Student: The target is a nucleotidyltransferase domain-containing protein from Prevotella: MEARLYGSEARGDARPDSDIDLLILVDQPTVTGKDEDAIFAPLYQLELQSGVIINPLIIPKSQWGANVSPFYINVENEGVVL

The starting antibody Fv is: VH: QVQLKQSDAELVKPGASVKISCKASGYDFIYYPIHWVKQKPEQGLDWIGYITLLIDEIKYNEKFKDKVTLTADKSSSTASMHLNSLTSEDSAVYFCKRGNLFRLYWGQGTTLTVSS VL: DILMTQSHKFMSTSVGDRVSITCKASQDIDKVLAWYQQKPGRSPKVLIYSASLRYTGVPDRFTGSGSGTDFTLTISNVQSEDLTDYFCQQYDDLPHTFGVGTKLELK

Every structure and every effect on binding discussed here comes from computation, not measurement.

Numbering sequentially along each chain, with H: and L: for the antibody and no prefix for the target, what does L:Asp92Gly do?

Tutor: This CDR-L3 aspartate only grazes Thr32 and Gly33. The variant is a better predicted binder and becomes the baseline. Glycine also makes little contact, but Lys34 switches its salt bridge from L:Asp30 to L:Asp93. Removing one of several nearby carboxylates may allow a better pairing.

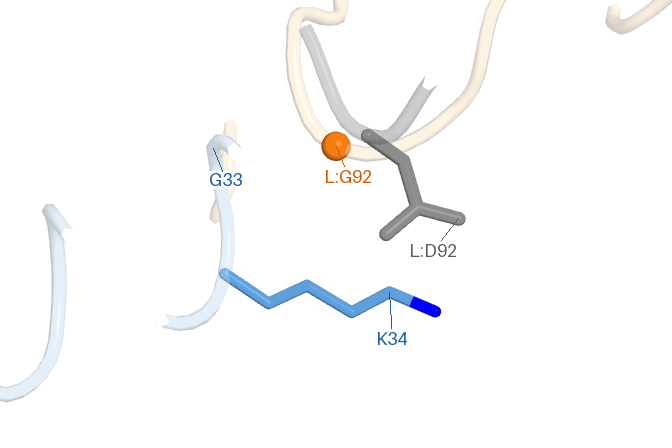
L:Asp92Gly beside Gly33 and Lys34, with the old residue in gray, the new in orange and the target in blue. These views use one predicted model apiece and draw its polar contacts as dashes; the text goes by what most predictions agree on, which may be fewer bonds.

Student: What about H:Asn100Val, H:Leu101Tyr and L:Gly92Phe together?

Tutor: In CDR-H3, H:Asn100 rests on Phe40 and hydrogen-bonds to the Pro56 backbone, while H:Leu101 skims Glu36 and Phe40. L:Gly92 skims Thr32 through Lys34. The modelled interaction gets weaker. The tyrosine reaches Asp37 and Phe40, but valine disengages and phenylalanine adds little. Losing the asparagine's polar group may contribute.

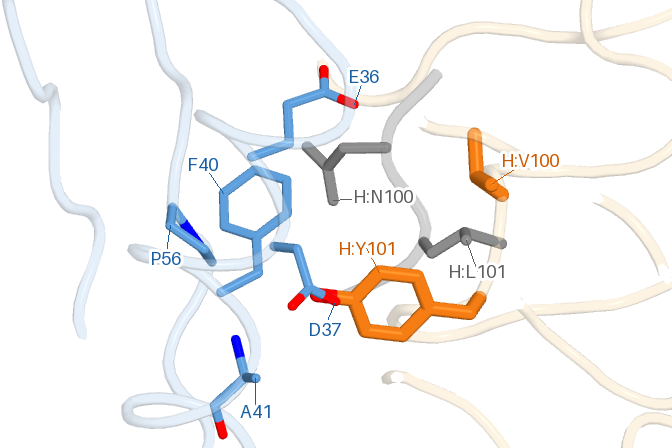
H:Leu101Tyr and H:Asn100Val near Asp37, Phe40 and Pro56.

Student: And L:His96Tyr?

Tutor: The CDR-L3 histidine has no lasting target contact. Tyrosine is predicted to strengthen binding and is kept. It hydrogen-bonds to the Gly33 backbone, probably thanks to its longer reach. The antibody also shifts, bringing H:Leu54 onto Leu57 and Phe71 and letting H:Asn100 bond to Glu36.

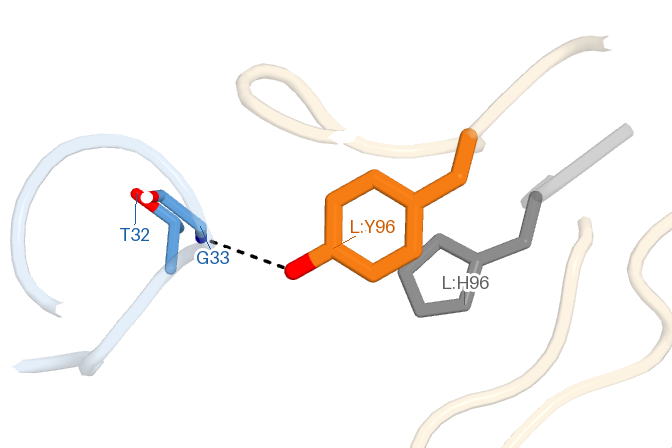
L:His96Tyr beside Thr32 and Gly33.

Student: What happens with L:Tyr96Leu?

Tutor: That replaces the side chain bonded to Gly33, and the variant is a far poorer predicted binder. Leucine finds no steady partner, the antibody moves, and those H:Leu54 and H:Asn100 contacts vanish. This suggests that the tyrosine hydroxyl helps orient the whole Fv.

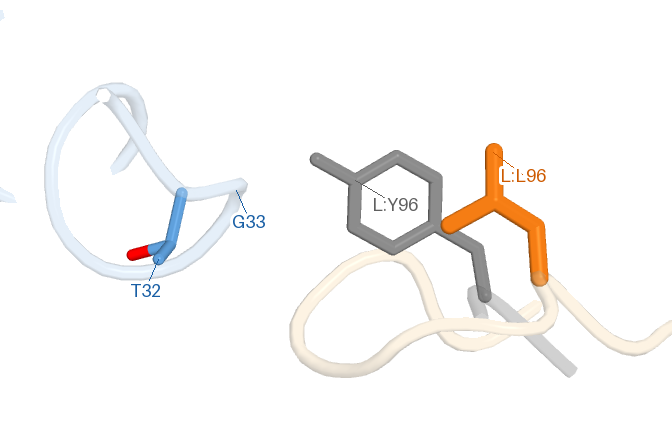
L:Tyr96Leu beside Thr32 and Gly33.

Student: How do H:Tyr31Met, H:Ile55Tyr and L:Thr56Leu fare?

Tutor: H:Tyr31 lies against Phe71, H:Ile55 brushes Ile59, Pro60 and Gln63, and L:Thr56 touches Tyr44 and bonds to it through its own backbone. The set is predicted to stabilize the complex and joins the baseline. Methionine retains Phe71, and leucine keeps the backbone bond while reaching Leu48. The new CDR-H2 tyrosine sits firmly on all three residues that isoleucine brushed. Its broad ring plausibly helps, though its effect is not isolated.

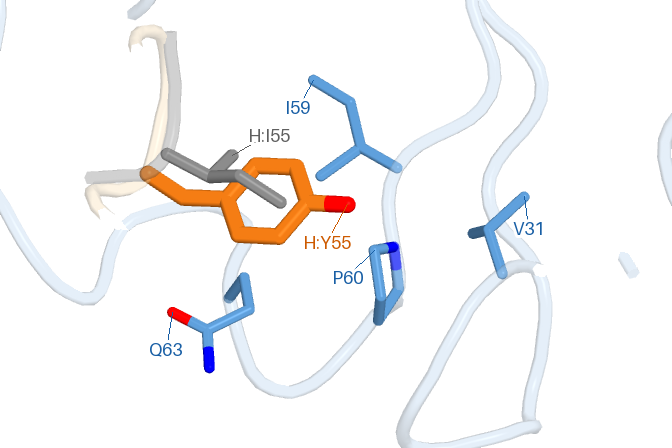
H:Ile55Tyr with Ile59, Pro60 and Gln63.

Student: What does H:Arg103Leu do?

Tutor: This CDR-H3 arginine forms a salt bridge with Glu47. Predicted binding hardly changes, so arginine stays. Leucine settles against Phe40 and Pro56, and that nonpolar contact may offset the lost charge pair.

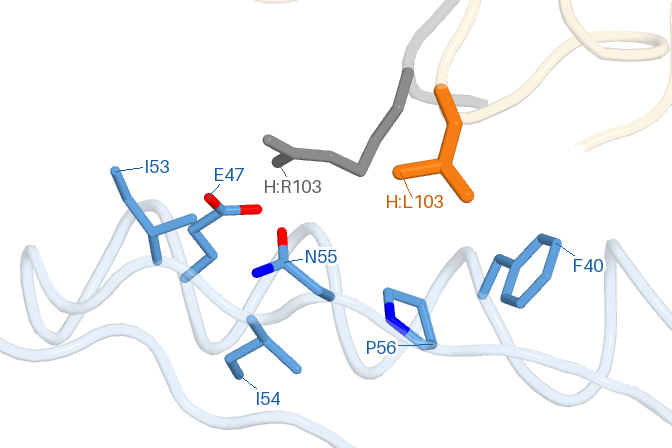
H:Arg103Leu among Phe40, Glu47 and Pro56.

Student: And the reversion H:Met31Tyr?

Tutor: Methionine, in CDR-H1, contacts Phe71. The modelled interaction is about as strong, and the baseline stands. Tyrosine covers Leu57 and Phe71, so either residue seems to suit this hydrophobic patch. The earlier gain probably comes from one or both accompanying mutations.

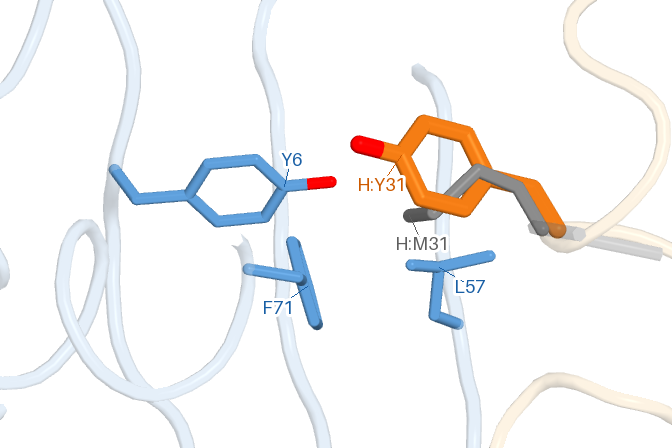
H:Met31Tyr near Tyr6, Leu57 and Phe71.

Student: What of H:Tyr50Val, H:Tyr55Asn and H:Arg103Tyr?

Tutor: H:Tyr50 grazes Thr30 and Val31, H:Tyr55 covers Ile59, Pro60 and Gln63, and H:Arg103 pairs with Glu47. The combination is predicted to destabilize the complex greatly. Valine loses touch, asparagine only skims Gln63, and tyrosine only skims Phe40, while the antibody shifts. Giving up both ring packing and a salt bridge likely explains it.

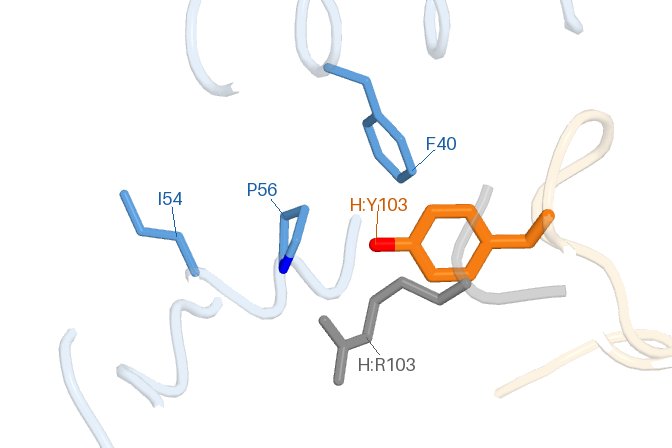
H:Arg103Tyr near Phe40, Ile54 and Pro56, with the old binder overlaid on the new pose.

Student: How about H:Arg103Lys, L:Leu53Pro and L:Leu56Asn?

Tutor: Arginine pairs with Glu47. In CDR-L2, L:Leu53 contacts Gln45, and L:Leu56 meets Tyr44 and Leu48. The modelled interaction gets stronger, and all three carry forward. Lysine keeps the salt bridge and adds hydrogen bonds to Asn55 and the Ile54 backbone. Proline eases off Gln45 as L:Tyr49 takes it up, and asparagine preserves its predecessor's contacts. The extra bonds are a plausible cause, but the credit cannot be divided.

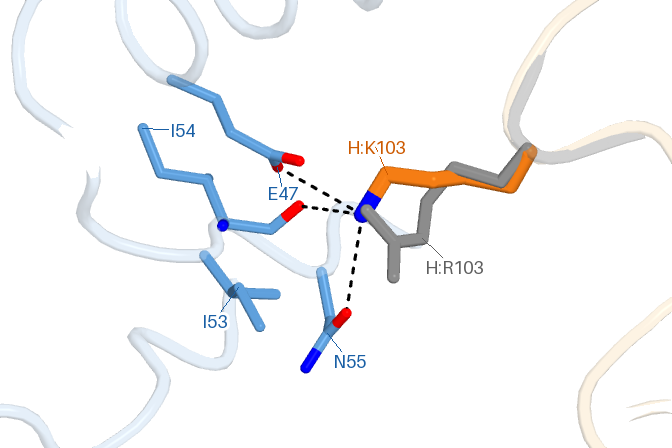
H:Arg103Lys with Glu47, Ile54 and Asn55.

Student: What does L:Gly92Asn change?

Tutor: The glycine now makes backbone-to-backbone hydrogen bonds with Gly33 and Lys34. Predicted binding is essentially unchanged, and glycine remains. Asparagine makes only light contact, but L:Tyr91 takes over those bonds, apparently compensating.

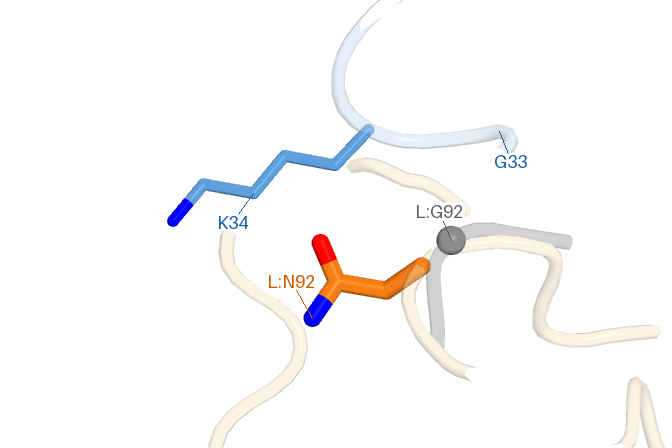
L:Gly92Asn beside Gly33 and Lys34.

Student: And H:Lys59Arg, L:Tyr49Val and L:Asp93Ser?

Tutor: H:Lys59 touches Thr30, the framework residue L:Tyr49 spans Ala41, Tyr44 and Gln45, and L:Asp93 pairs with Lys34. These mutations are predicted to weaken binding sharply. Arginine adds a hydrogen bond to Thr30, but valine and serine both lose the target. Valine is probably too short to cover the helix as the ring does.

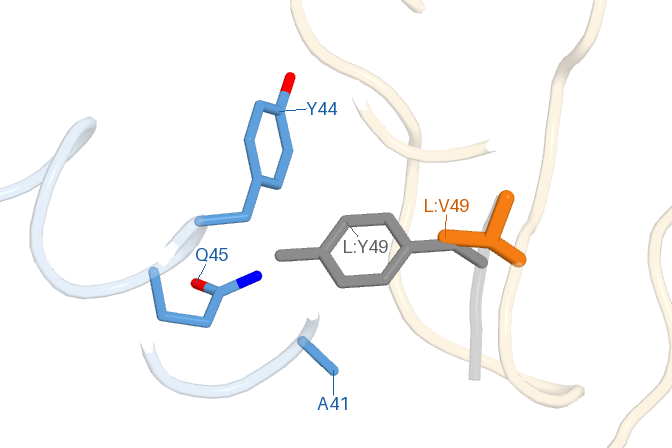
L:Tyr49Val facing Ala41, Tyr44 and Gln45.

Student: What about L:Asp93Tyr alone?

Tutor: The aspartate both lies against Lys34 and pairs with its charge. The variant is a comparable predicted binder and is not adopted. Tyrosine still lies along the lysine, so the salt bridge seems dispensable when packing remains.

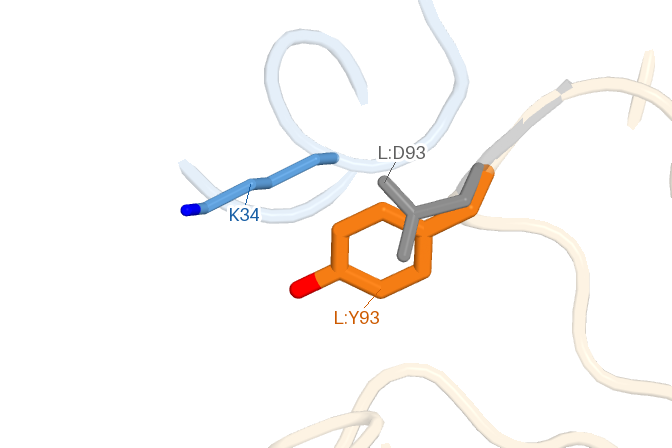
L:Asp93Tyr beside Lys34.

Student: How do H:Glu57Ser, H:Phe102Asn and L:Gly92Thr turn out?

Tutor: H:Glu57 brushes Pro29 and Thr30, H:Phe102 nestles against Asp37, Phe40, Ala41 and Tyr44, and L:Gly92 bonds to Gly33 and Lys34. This is a poorer predicted binder. Serine disengages, threonine's backbone bonds to Thr32, and asparagine bonds to Glu36 and Pro56. Of the ring's partners only Phe40 is retained, and H:Lys103 loses Glu47. The new polar contacts apparently cannot repay those losses.

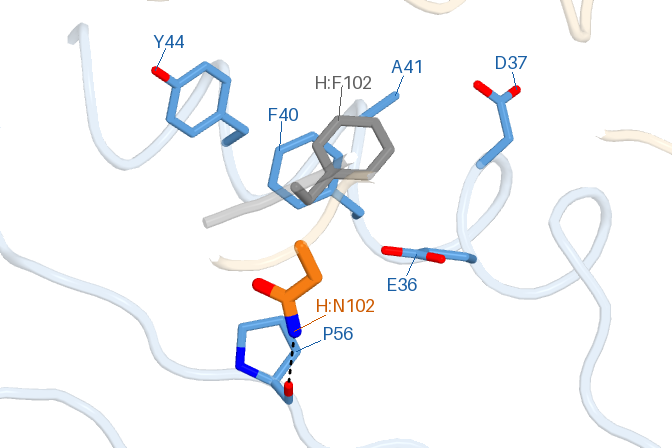
H:Phe102Asn among Glu36, Phe40, Tyr44 and Pro56.

Student: And H:Phe102Lys with L:Ser50Thr and L:Gly92Arg?

Tutor: Phenylalanine and glycine start with those same contacts, and L:Ser50 hydrogen-bonds to Asp37. The modelled interaction gets much weaker. Threonine keeps its bond, but the antibody shifts, the new lysine takes Glu47 from H:Lys103, and arginine sits near the positive Lys34. Charge repulsion and lost aromatic packing may both contribute.

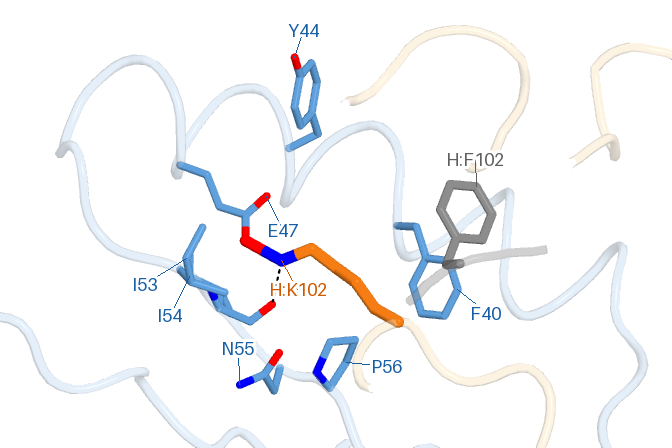
H:Phe102Lys among Phe40, Tyr44, Glu47 and Pro56.

Student: What comes of H:Glu57His, L:Lys31Asp and L:Leu94Ser?

Tutor: H:Glu57 grazes Pro29 and Thr30, L:Lys31 in CDR-L1 forms a salt bridge with Asp37, and L:Leu94 rests on Thr32. The set is predicted to destabilize the complex. Histidine and serine hold no contact, while the aspartate places a negative charge beside Asp37, likely turning attraction into repulsion.

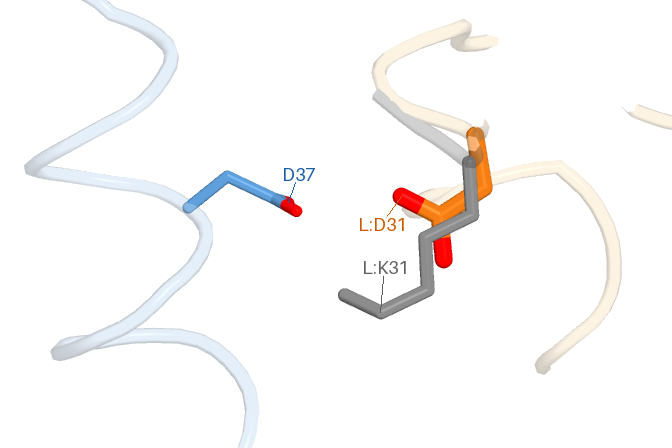
L:Lys31Asp beside Asp37.

Student: What about H:Glu57Leu, H:Phe102Ile and L:Asp93Phe?

Tutor: The originals respectively skim Pro29 and Thr30, cover the helix from Asp37 to Tyr44, and pair with Lys34. The change is predicted to weaken binding. Leucine makes no steady contact, and the new phenylalanine stays on Lys34. Isoleucine keeps Phe40 but otherwise moves to Glu36, Pro56 and Ile58. Hydrophobicity alone may not replace the ring at H:102.

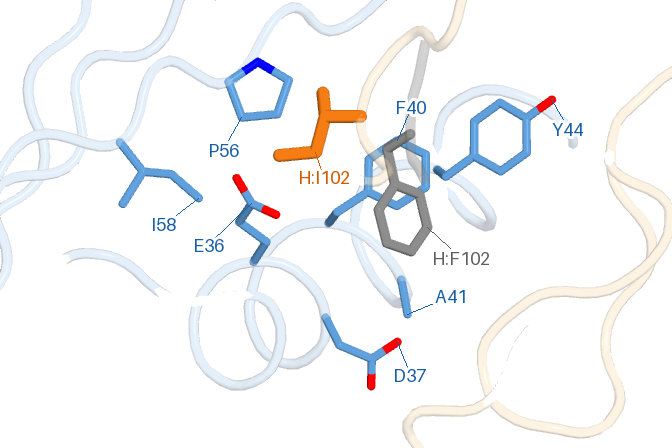
H:Phe102Ile among Glu36, Phe40, Tyr44, Pro56 and Ile58.

Student: And L:Val32Ile, L:Ser50Tyr and L:Tyr91Arg?

Tutor: All three originals meet Asp37, the serine and tyrosine through hydrogen bonds. The variant is a poorer predicted binder. Isoleucine and the new tyrosine touch more of the helix, and arginine forms salt bridges with Glu36 and Asp37, so their own contacts do not explain it. They may displace existing partners, since H:Asn100 loses Glu36 and L:Lys31 loses Asp37.

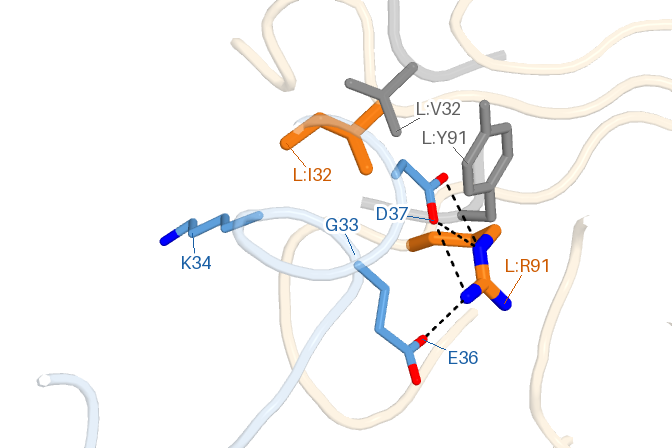
L:Tyr91Arg and L:Val32Ile near Gly33, Lys34, Glu36 and Asp37.

Student: Which design comes out best overall?

Tutor: The baseline carrying H:Tyr31Met, H:Ile55Tyr, H:Arg103Lys, L:Leu53Pro, L:Thr56Asn, L:Asp92Gly and L:His96Tyr. It is a far better predicted binder than the start, and its modelled interface is confident. Its sequence is: VH: QVQLKQSDAELVKPGASVKISCKASGYDFIMYPIHWVKQKPEQGLDWIGYITLLYDEIKYNEKFKDKVTLTADKSSSTASMHLNSLTSEDSAVYFCKRGNLFKLYWGQGTTLTVSS VL: DILMTQSHKFMSTSVGDRVSITCKASQDIDKVLAWYQQKPGRSPKVLIYSASPRYNGVPDRFTGSGSGTDFTLTISNVQSEDLTDYFCQQYGDLPYTFGVGTKLELK

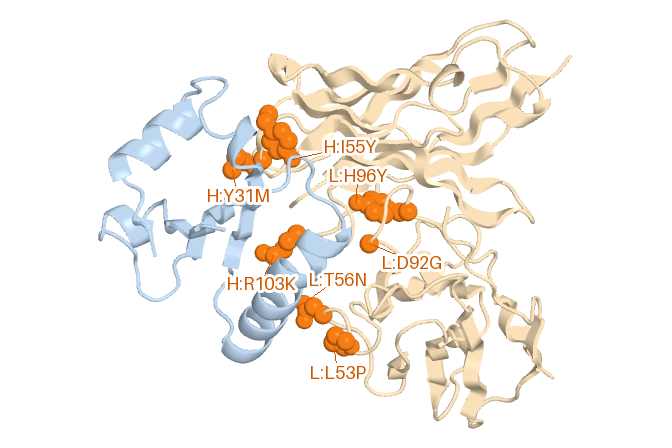
The final complex, with the target pale blue, the binder pale orange and the side chains that differ from the start as orange spheres.

Student: So what does this target want from a binder?

Tutor: The predictions most clearly favor tyrosine at L:96, bonded to the Gly33 backbone, and glycine or asparagine over aspartate at L:92. Combined mutations point less directly to aromatic rings at H:102 and L:49 against the helix around Ala41 and Tyr44, and at H:55 over Ile59 and Pro60. They also favor lysine at H:103 beside Glu47, and keeping the polar partners of Glu36 and Asp37: H:Asn100, L:Lys31, L:Ser50 and L:Tyr91. H:31 accepts methionine or tyrosine, and L:93 aspartate or tyrosine.

The predictions disfavor shrinking the key rings, placing like charges beside Lys34 or Asp37, and crowding Asp37 with larger side chains.